# Side-chain substitutions in a minibinder against the allophycocyanin alpha-B chain

This site on the allophycocyanin alpha-B chain posed a problem of mixed chemistry. Lysines and arginines lay among alanines, leucines and an isoleucine on a mostly helical surface, so a binder had to accommodate positive charge and exposed hydrocarbon side by side.

Target sequence: MSVVSQIINQADDELRYPSSGELESLLDYFTTGDRRIRLACLLRDTEKQLISKASQLLFQAHPDYLAPGGNASGAKQRALCLRDYGWYLRLITYALIEGDAMVLEKIGLLGVRDMYNSLGVPMIGMYDAIKFLKQAAMQEIPNPQDQALIGVYFDYLAAGMV

Starting binder, 80 residues: SNKERLIELLQIFFATEDDKEAARRENELISFLIKIGFDPAEEDIDAYFFLSYMEQLKAGEITEDQFSDKLDAMLDTVNN

Backbone model:
């Protein structure tokens, strides 16, 4: 649910107008709209590059995942790890568009944990995976204000892995 | 075509149930990718992207058109 709908629903539940703080949040969302769309397009258009860079960083930090018996030692397991990165990246674009991290909670964190248990990837590996995805994305985003805008969603997702 | 052969190799890999035979099919895929111009230093990553796209197609996460577009995008990096 977008930040717009959440603020309206909360105000209507209390039979009141939106507060000054809520209206300031809406103004911030509207005034960042062009940047949110450009960043979502950037992530979509560089998806493979971001996933490739993030996975290289992950396996450099965790070479045991590739070793015999490791979580990503087989071709199918490695393919599933790349698919998971695609899921994370797409969820970040949803949160960016919604203007709220709650979509990461409802769709992402609950589903990722269930999938994580099925694939046998340890939780610390998932945290590092998101951290390296953020690092790869920030290399494509030179503007520090844009980095700050999208970074909160990466940080929210990573915090859910611990 | 290279695309048709690639799809065939991906299908053979996913039809293979024996882990040792699957490793041979994986090596065939990697060898084919090198042959058509993928960088030998990066071919493992590219092979796993192709496998991931086939996995996503089989799971219904992407459409046949989306799968085709993903293959085209990667193949365009080596032969146009």

Every binding outcome here was calculated from a predicted structure, and neither was measured.

At the start, binder helix 3 supplied much of the interface: D46 paired with target K48, Y48 lay against target A75 and R78, and F49 covered target K48, I51 and L82. Just beyond that helix, binder E61 paired with target R83. Each candidate was made from, and compared with, the working design, meaning the best one so far. Substitutions always refer to the binder.

## F13->L/A22->E

Predicted binding improved after F13->L/A22->E. In binder helix 1, leucine only grazed target A75 and K76, where phenylalanine had rested. In helix 2, glutamate hydrogen-bonded to the backbone of both residues, whereas alanine had made no lasting contact.

Binder F14 and T16 gained backbone hydrogen bonds to target K76, and binder E26 gained a salt bridge to target R78, while binder S52 lost its bond to the target A79 backbone. Neither substitution was isolated here, and both were carried forward.

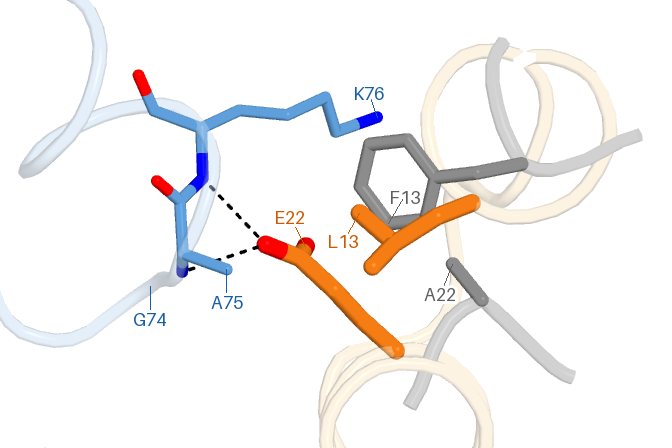
F13->L/A22->E near target G74, A75 and K76, with old side chains in gray, new ones in orange and target residues in blue. The close-ups each come from a single predicted structure, whose polar contacts are dashed; the text follows the consensus of the predictions, so the two can differ.

## A59->W

With A59->W, the modelled hold on the target tightened. This helix 3 position only brushed target R83 before and after, and binder E26 lost its salt bridge to target R78, so the contacts did not explain the gain. Tryptophan joined the working design.

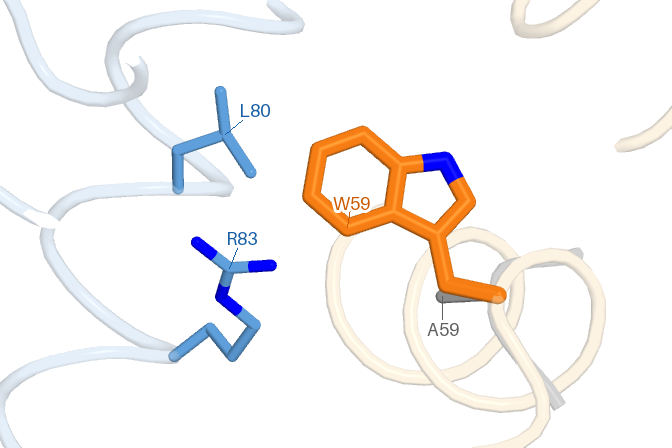
A59->W beside target L80 and R83.

## D46->N/E61->A

The prediction for D46->N/E61->A was that binding went sharply down. Binder D46 had formed a salt bridge with target K48, and binder E61 had paired with target R83 while touching target W87. Without the two acids, the binder could not be placed reliably. One or both charge pairs probably mattered, and both acids were retained.

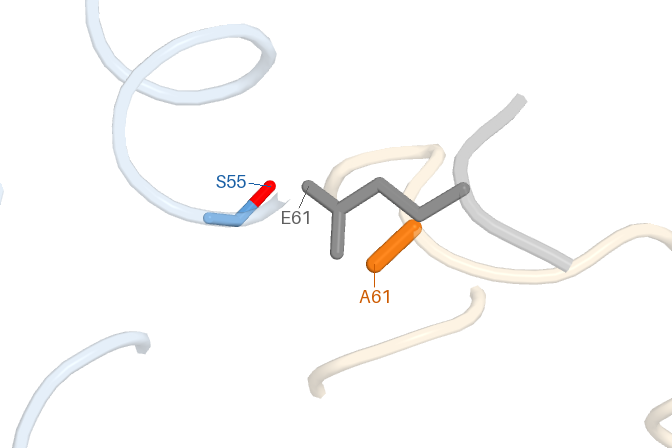
E61->A near target S55, with the old binder laid onto the new pose.

## W59->D

For W59->D, computed binding was lower. Aspartate formed a salt bridge with target R83, which tryptophan had only skimmed, yet the added pair did not pay off. Since tryptophan outranked both alanine and aspartate, broad nonpolar cover may have been worth more here than charge. It stayed.

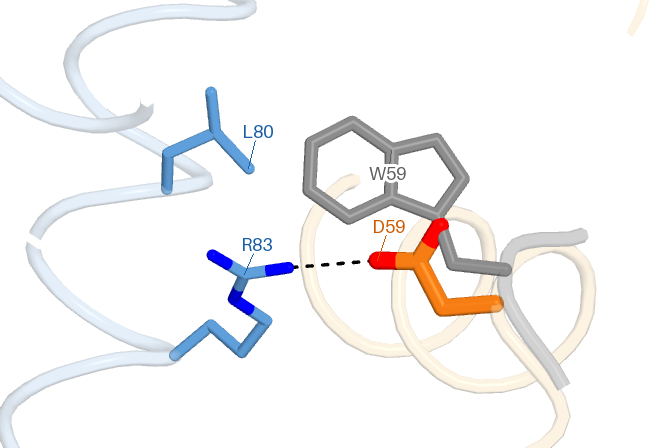
W59->D beside target L80 and R83.

## E22->Y

Following E22->Y, predicted binding was greatly reduced. Tyrosine leaned on target A75 but gave up the glutamate's hydrogen bond to the target K76 backbone. Binder F14 and T16 also lost their bonds to target K76, and binder I45 left target L82. A carboxylate can accept hydrogen bonds from exposed backbone amides at the start of a helix, which probably suited this spot better than a bulky ring. Glutamate was kept.

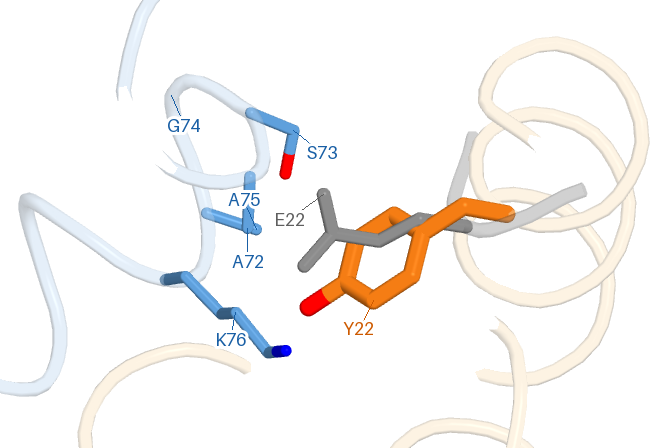
E22->Y beside the target stretch from A72 to K76.

## F49->R/E61->D

Modelled binding deteriorated severely after F49->R/E61->D, and no dependable pose emerged. Arginine replaced the ring that had covered target K48, I51 and L82, plausibly bringing positive charge too near the lysine. Aspartate shortened the loop acid that had reached target R83 and W87. Either could have caused the loss, and neither was adopted.

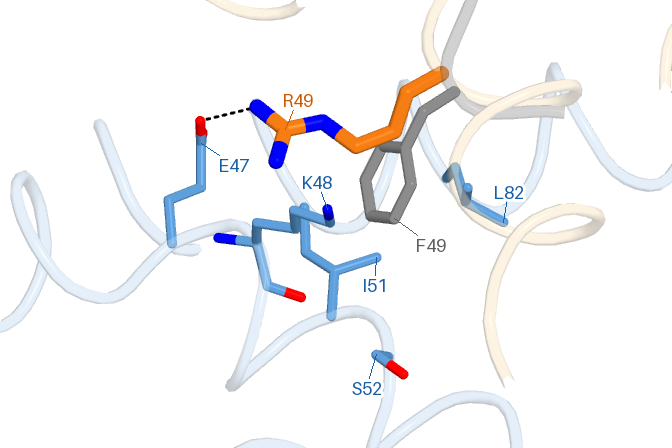
F49->R among target E47, K48, I51, S52 and L82.

## E55->I

With E55->I, the predicted grip on the target tightened. Glutamate in helix 3 had rested on target L80, and isoleucine kept that contact while also reaching target K76. A branched hydrocarbon probably matched the leucine and the lysine's carbon stem better than an acid did. Binder E22 also settled against target A75, although binder F14 lost its backbone bond to target K76. Isoleucine was carried forward.

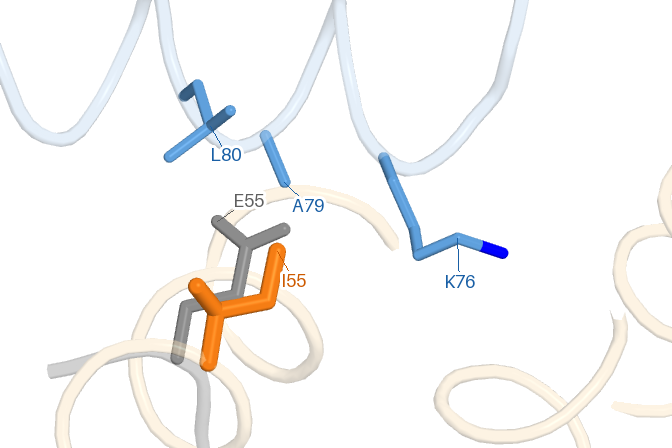
E55->I beside target K76, A79 and L80.

## T16->A/Y48->Q

The computed call for T16->A/Y48->Q was that binding fell steeply. The loop backbone at binder position 16 no longer bonded to target K76, and glutamine touched only target R78, where tyrosine had spanned A75, R78 and L82.

Binder L13 lost its hydrogen bond to target K76, and binder E22 lost both a salt bridge to that lysine and its packing against target A75. New links from binder E26 to target K76 and from binder S52 to target A79 evidently did not compensate. The pair was dropped.

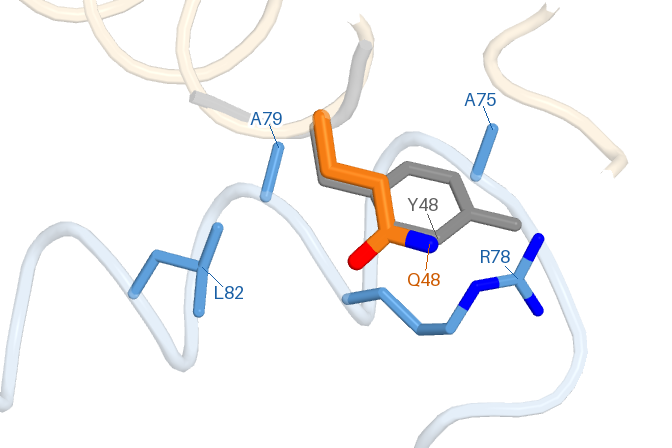
Y48->Q among target A75, R78, A79 and L82.

## S52->L/I55->N

For S52->L/I55->N, expected binding was much lower, and the binder's placement became uncertain. The small serine in helix 3 had sat against target A79, where leucine may have been too large. Asparagine put a polar amide where isoleucine had met target K76 and L80. The two effects could not be separated, and the working design stood.

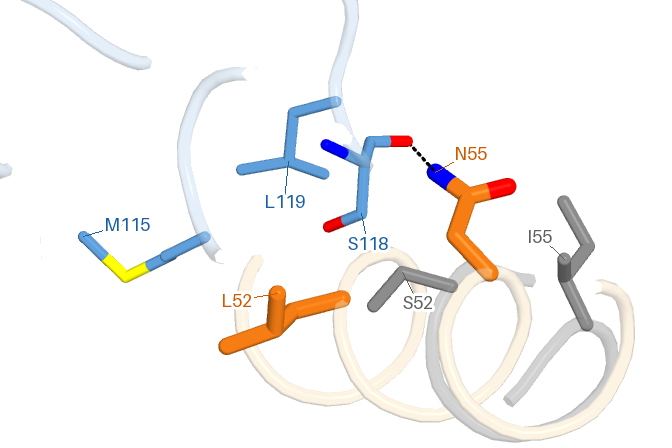
S52->L/I55->N near target M115, S118 and L119, with the old binder laid onto the new pose.

## L13->V

Following L13->V, modelled binding was strongly reduced. Leucine had touched target A75 and made a backbone hydrogen bond to target K76, but valine held no stable contact. Binder T16 lost its bond to target K76, and binder E22 and E26 lost their packing against target A75, although binder S52 regained its bond to target A79. The shorter, beta-branched side chain may have unsettled this whole corner. Leucine stayed.

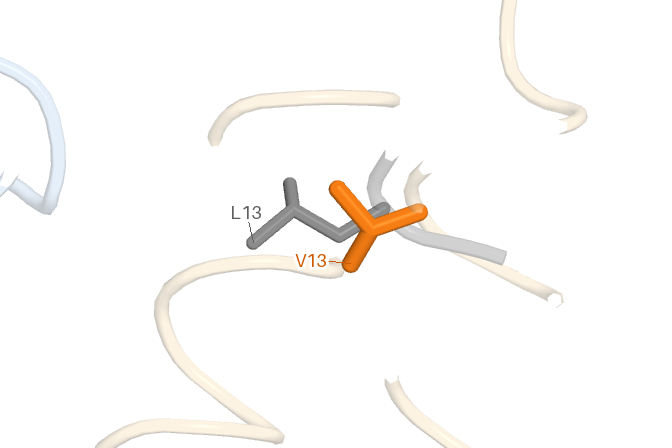
L13->V with the old binder laid onto the new pose and no target residue near enough to draw.

## L51->Q

Predicted binding deteriorated sharply after L51->Q. From binder helix 3, leucine had nestled against target A75, K76 and A79, and glutamine left no trustworthy pose. Alanine methyl groups offer an amide no hydrogen-bonding partner, so this patch probably called for a nonpolar side chain. Leucine was retained.

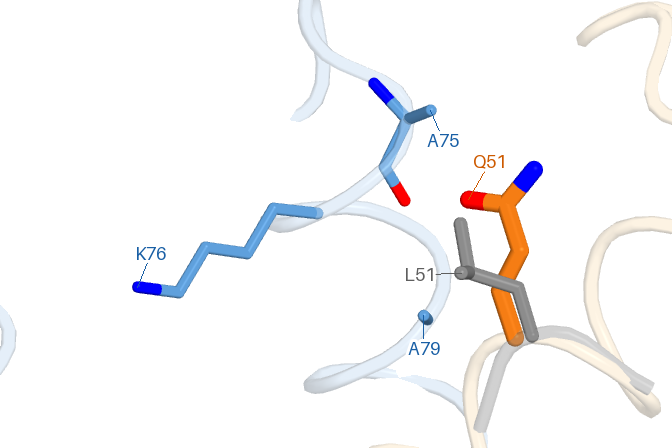
L51->Q beside target A75, K76 and A79.

## L13->W/F49->D

With L13->W/F49->D, the computed hold loosened greatly, and the complex had no reliable arrangement. Tryptophan may have crowded the leucine's place by target A75 and K76. Aspartate could in principle pair with target K48, but it offered no ring to cover target I51 and L82. The cause remained unresolved, and neither was kept.

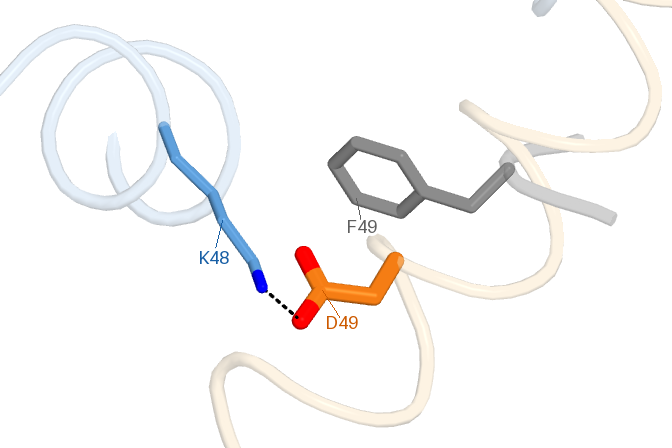
F49->D near target K48, with the old binder laid onto the new pose.

## T16->E

The prediction for T16->E was that binding stayed about flat. Both loop residues hydrogen-bonded to target K76 through their backbone, which probably explained why the change of side chain mattered little. The working design kept threonine.

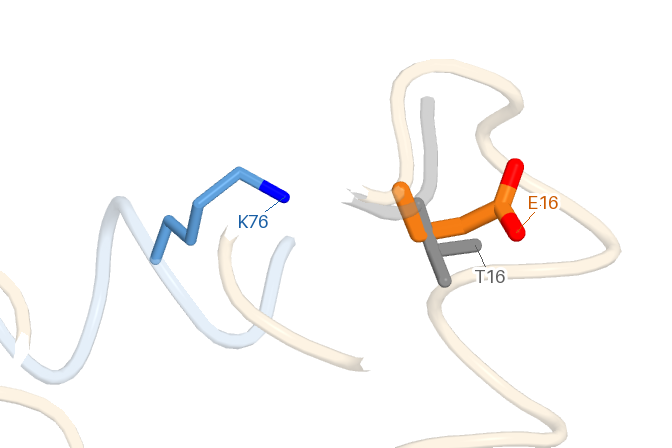
T16->E beside target K76.

## Y48->L/F49->Y

For Y48->L/F49->Y, modelled binding was far lower. Leucine kept target A75 and R78 but lost L82. The new tyrosine hydrogen-bonded to target E47 and kept target K48 and L82, but left target I51.

The binder shifted, breaking the bonds from its L13 and T16 to target K76 and the packing of its E22 against target A75, while its E26 gained a salt bridge to target K76. That displacement may have outweighed the new polar contacts, and the pair was set aside.

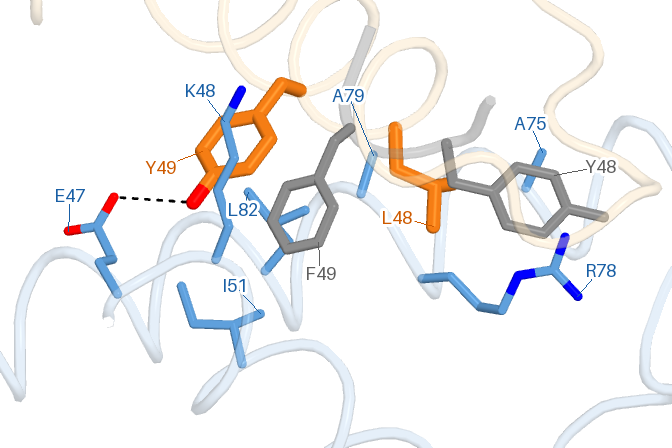
Y48->L/F49->Y among target E47, K48, I51, A75, R78, A79 and L82.

## Q56->M

Following Q56->M, predicted binding was essentially unaltered. In helix 3, methionine lay along target R83 as glutamine had, suggesting that a flexible chain of similar size sufficed, with or without an amide. Glutamine remained.

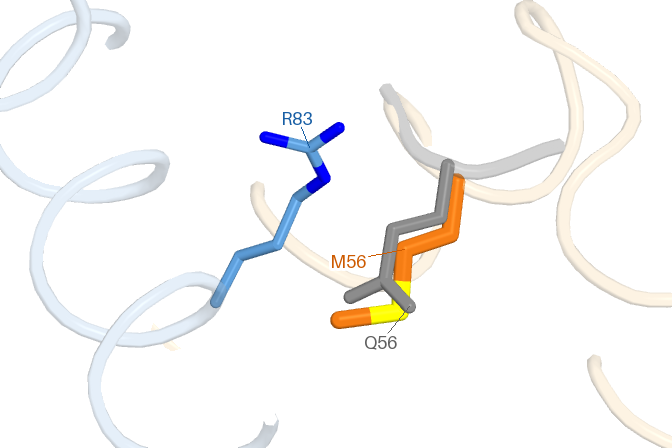
Q56->M beside target R83.

## F49->P/E61->D

Computed binding deteriorated heavily after F49->P/E61->D, leaving the pose in doubt. Proline removed the ring from target K48, I51 and L82 and may have distorted binder helix 3, while aspartate shortened the reach toward target R83 and W87. The loss could not be assigned to either alone, and both were discarded.

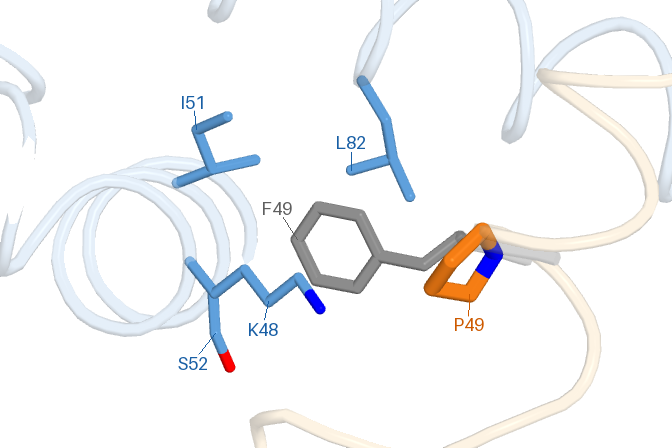
F49->P among target K48, I51, S52 and L82.

## E43->A/Y48->T

With E43->A/Y48->T, the predicted hold tightened. Binder position 43, in helix 3, made no lasting target contact in either form. Threonine kept the tyrosine's contacts with target R78 and L82 and exchanged target A75 for A79, while binder E22 gained contact with target G74. The compact threonine may have allowed a closer fit, although removing the acid could also have contributed. Both were carried forward.

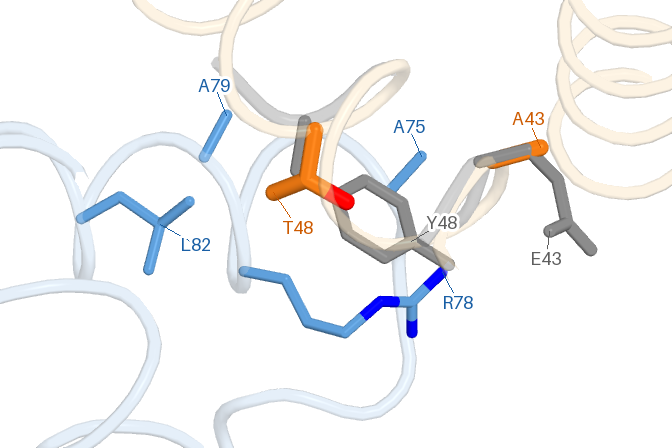
E43->A/Y48->T with target A75, R78, A79 and L82.

## L51->I/Q56->W

The modelled call for L51->I/Q56->W was that binding went down. Isoleucine kept target K76 and A79 but lost A75, while tryptophan extended beyond target R83 to G86 and W87. Binder L13 and F14 gained packing against target K76, and the hydrogen bond from binder E22 moved from the backbone of target A75 to that of K76.

Binder I45 and I55, however, parted from target L82 and K76, respectively. Extra contact at the edges may have come at the expense of the central fit, and neither substitution was adopted.

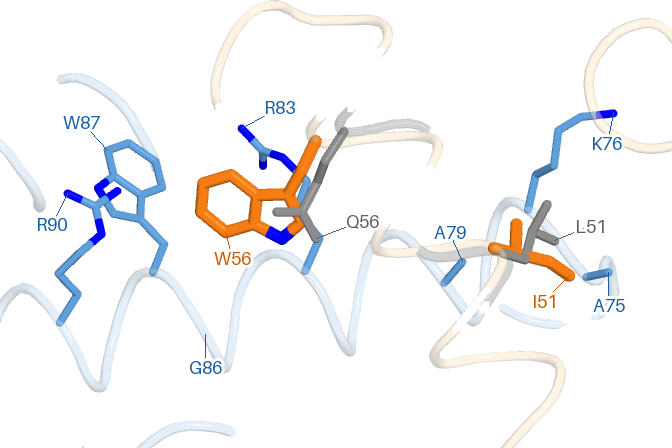
L51->I/Q56->W among target A75, K76, A79, R83, G86, W87 and R90.

## The resulting design

The best design overall carried F13->L/A22->E/E43->A/Y48->T/E55->I/A59->W. Its predicted binding was far better than that of the start, and its interface was modelled with confidence.

Final sequence: SNKERLIELLQILFATEDDKEEARRENELISFLIKIGFDPAEADIDATFFLSYMIQLKWGEITEDQFSDKLDAMLDTVNN

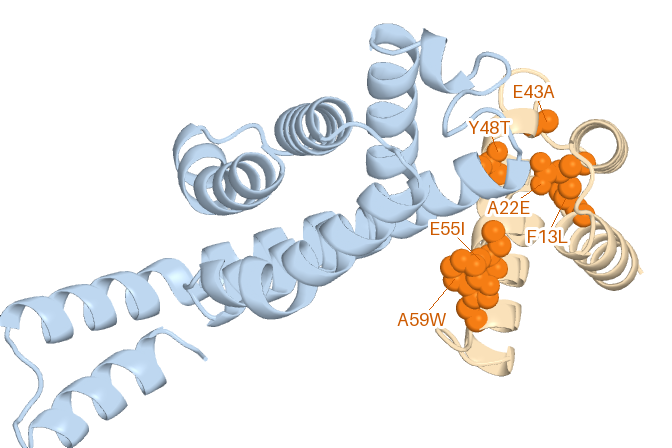
The whole final complex, with the target in pale blue, the binder in pale orange and side chains that differ from the start as orange spheres.

## What this target wants from a binder

The predictions favored a largely nonpolar face on binder helix 3: F49 over target K48, I51 and L82, L51 over target A75, K76 and A79, and I55 against target K76 and L80. Compact binder residues T48 and S52 sat by target A79, and the broad ring of binder W59 ultimately lay against target L80 and R83.

Around that face, they favored acids with specific partners. Binder E22 engaged the target A75 backbone and the K76 side chain, while binder E26, D46 and E61 paired with target R78, K48 and R83, respectively. Binder L13 and T16 held target K76 through their backbones, with leucine much preferred to valine at 13. Glutamate at binder position 16 and methionine at 56 were tolerated.

The predictions argued against glutamine at binder position 51, tyrosine at 22, and acids at 55 or 59, despite the nearby positive charge. Replacing binder F49, enlarging S52 or altering D46 and E61 also fared poorly, though only in paired substitutions. An added salt bridge or a larger side chain was not enough on its own, and the favored designs preserved both the central packing and the hydrogen bonding around target A75 and K76.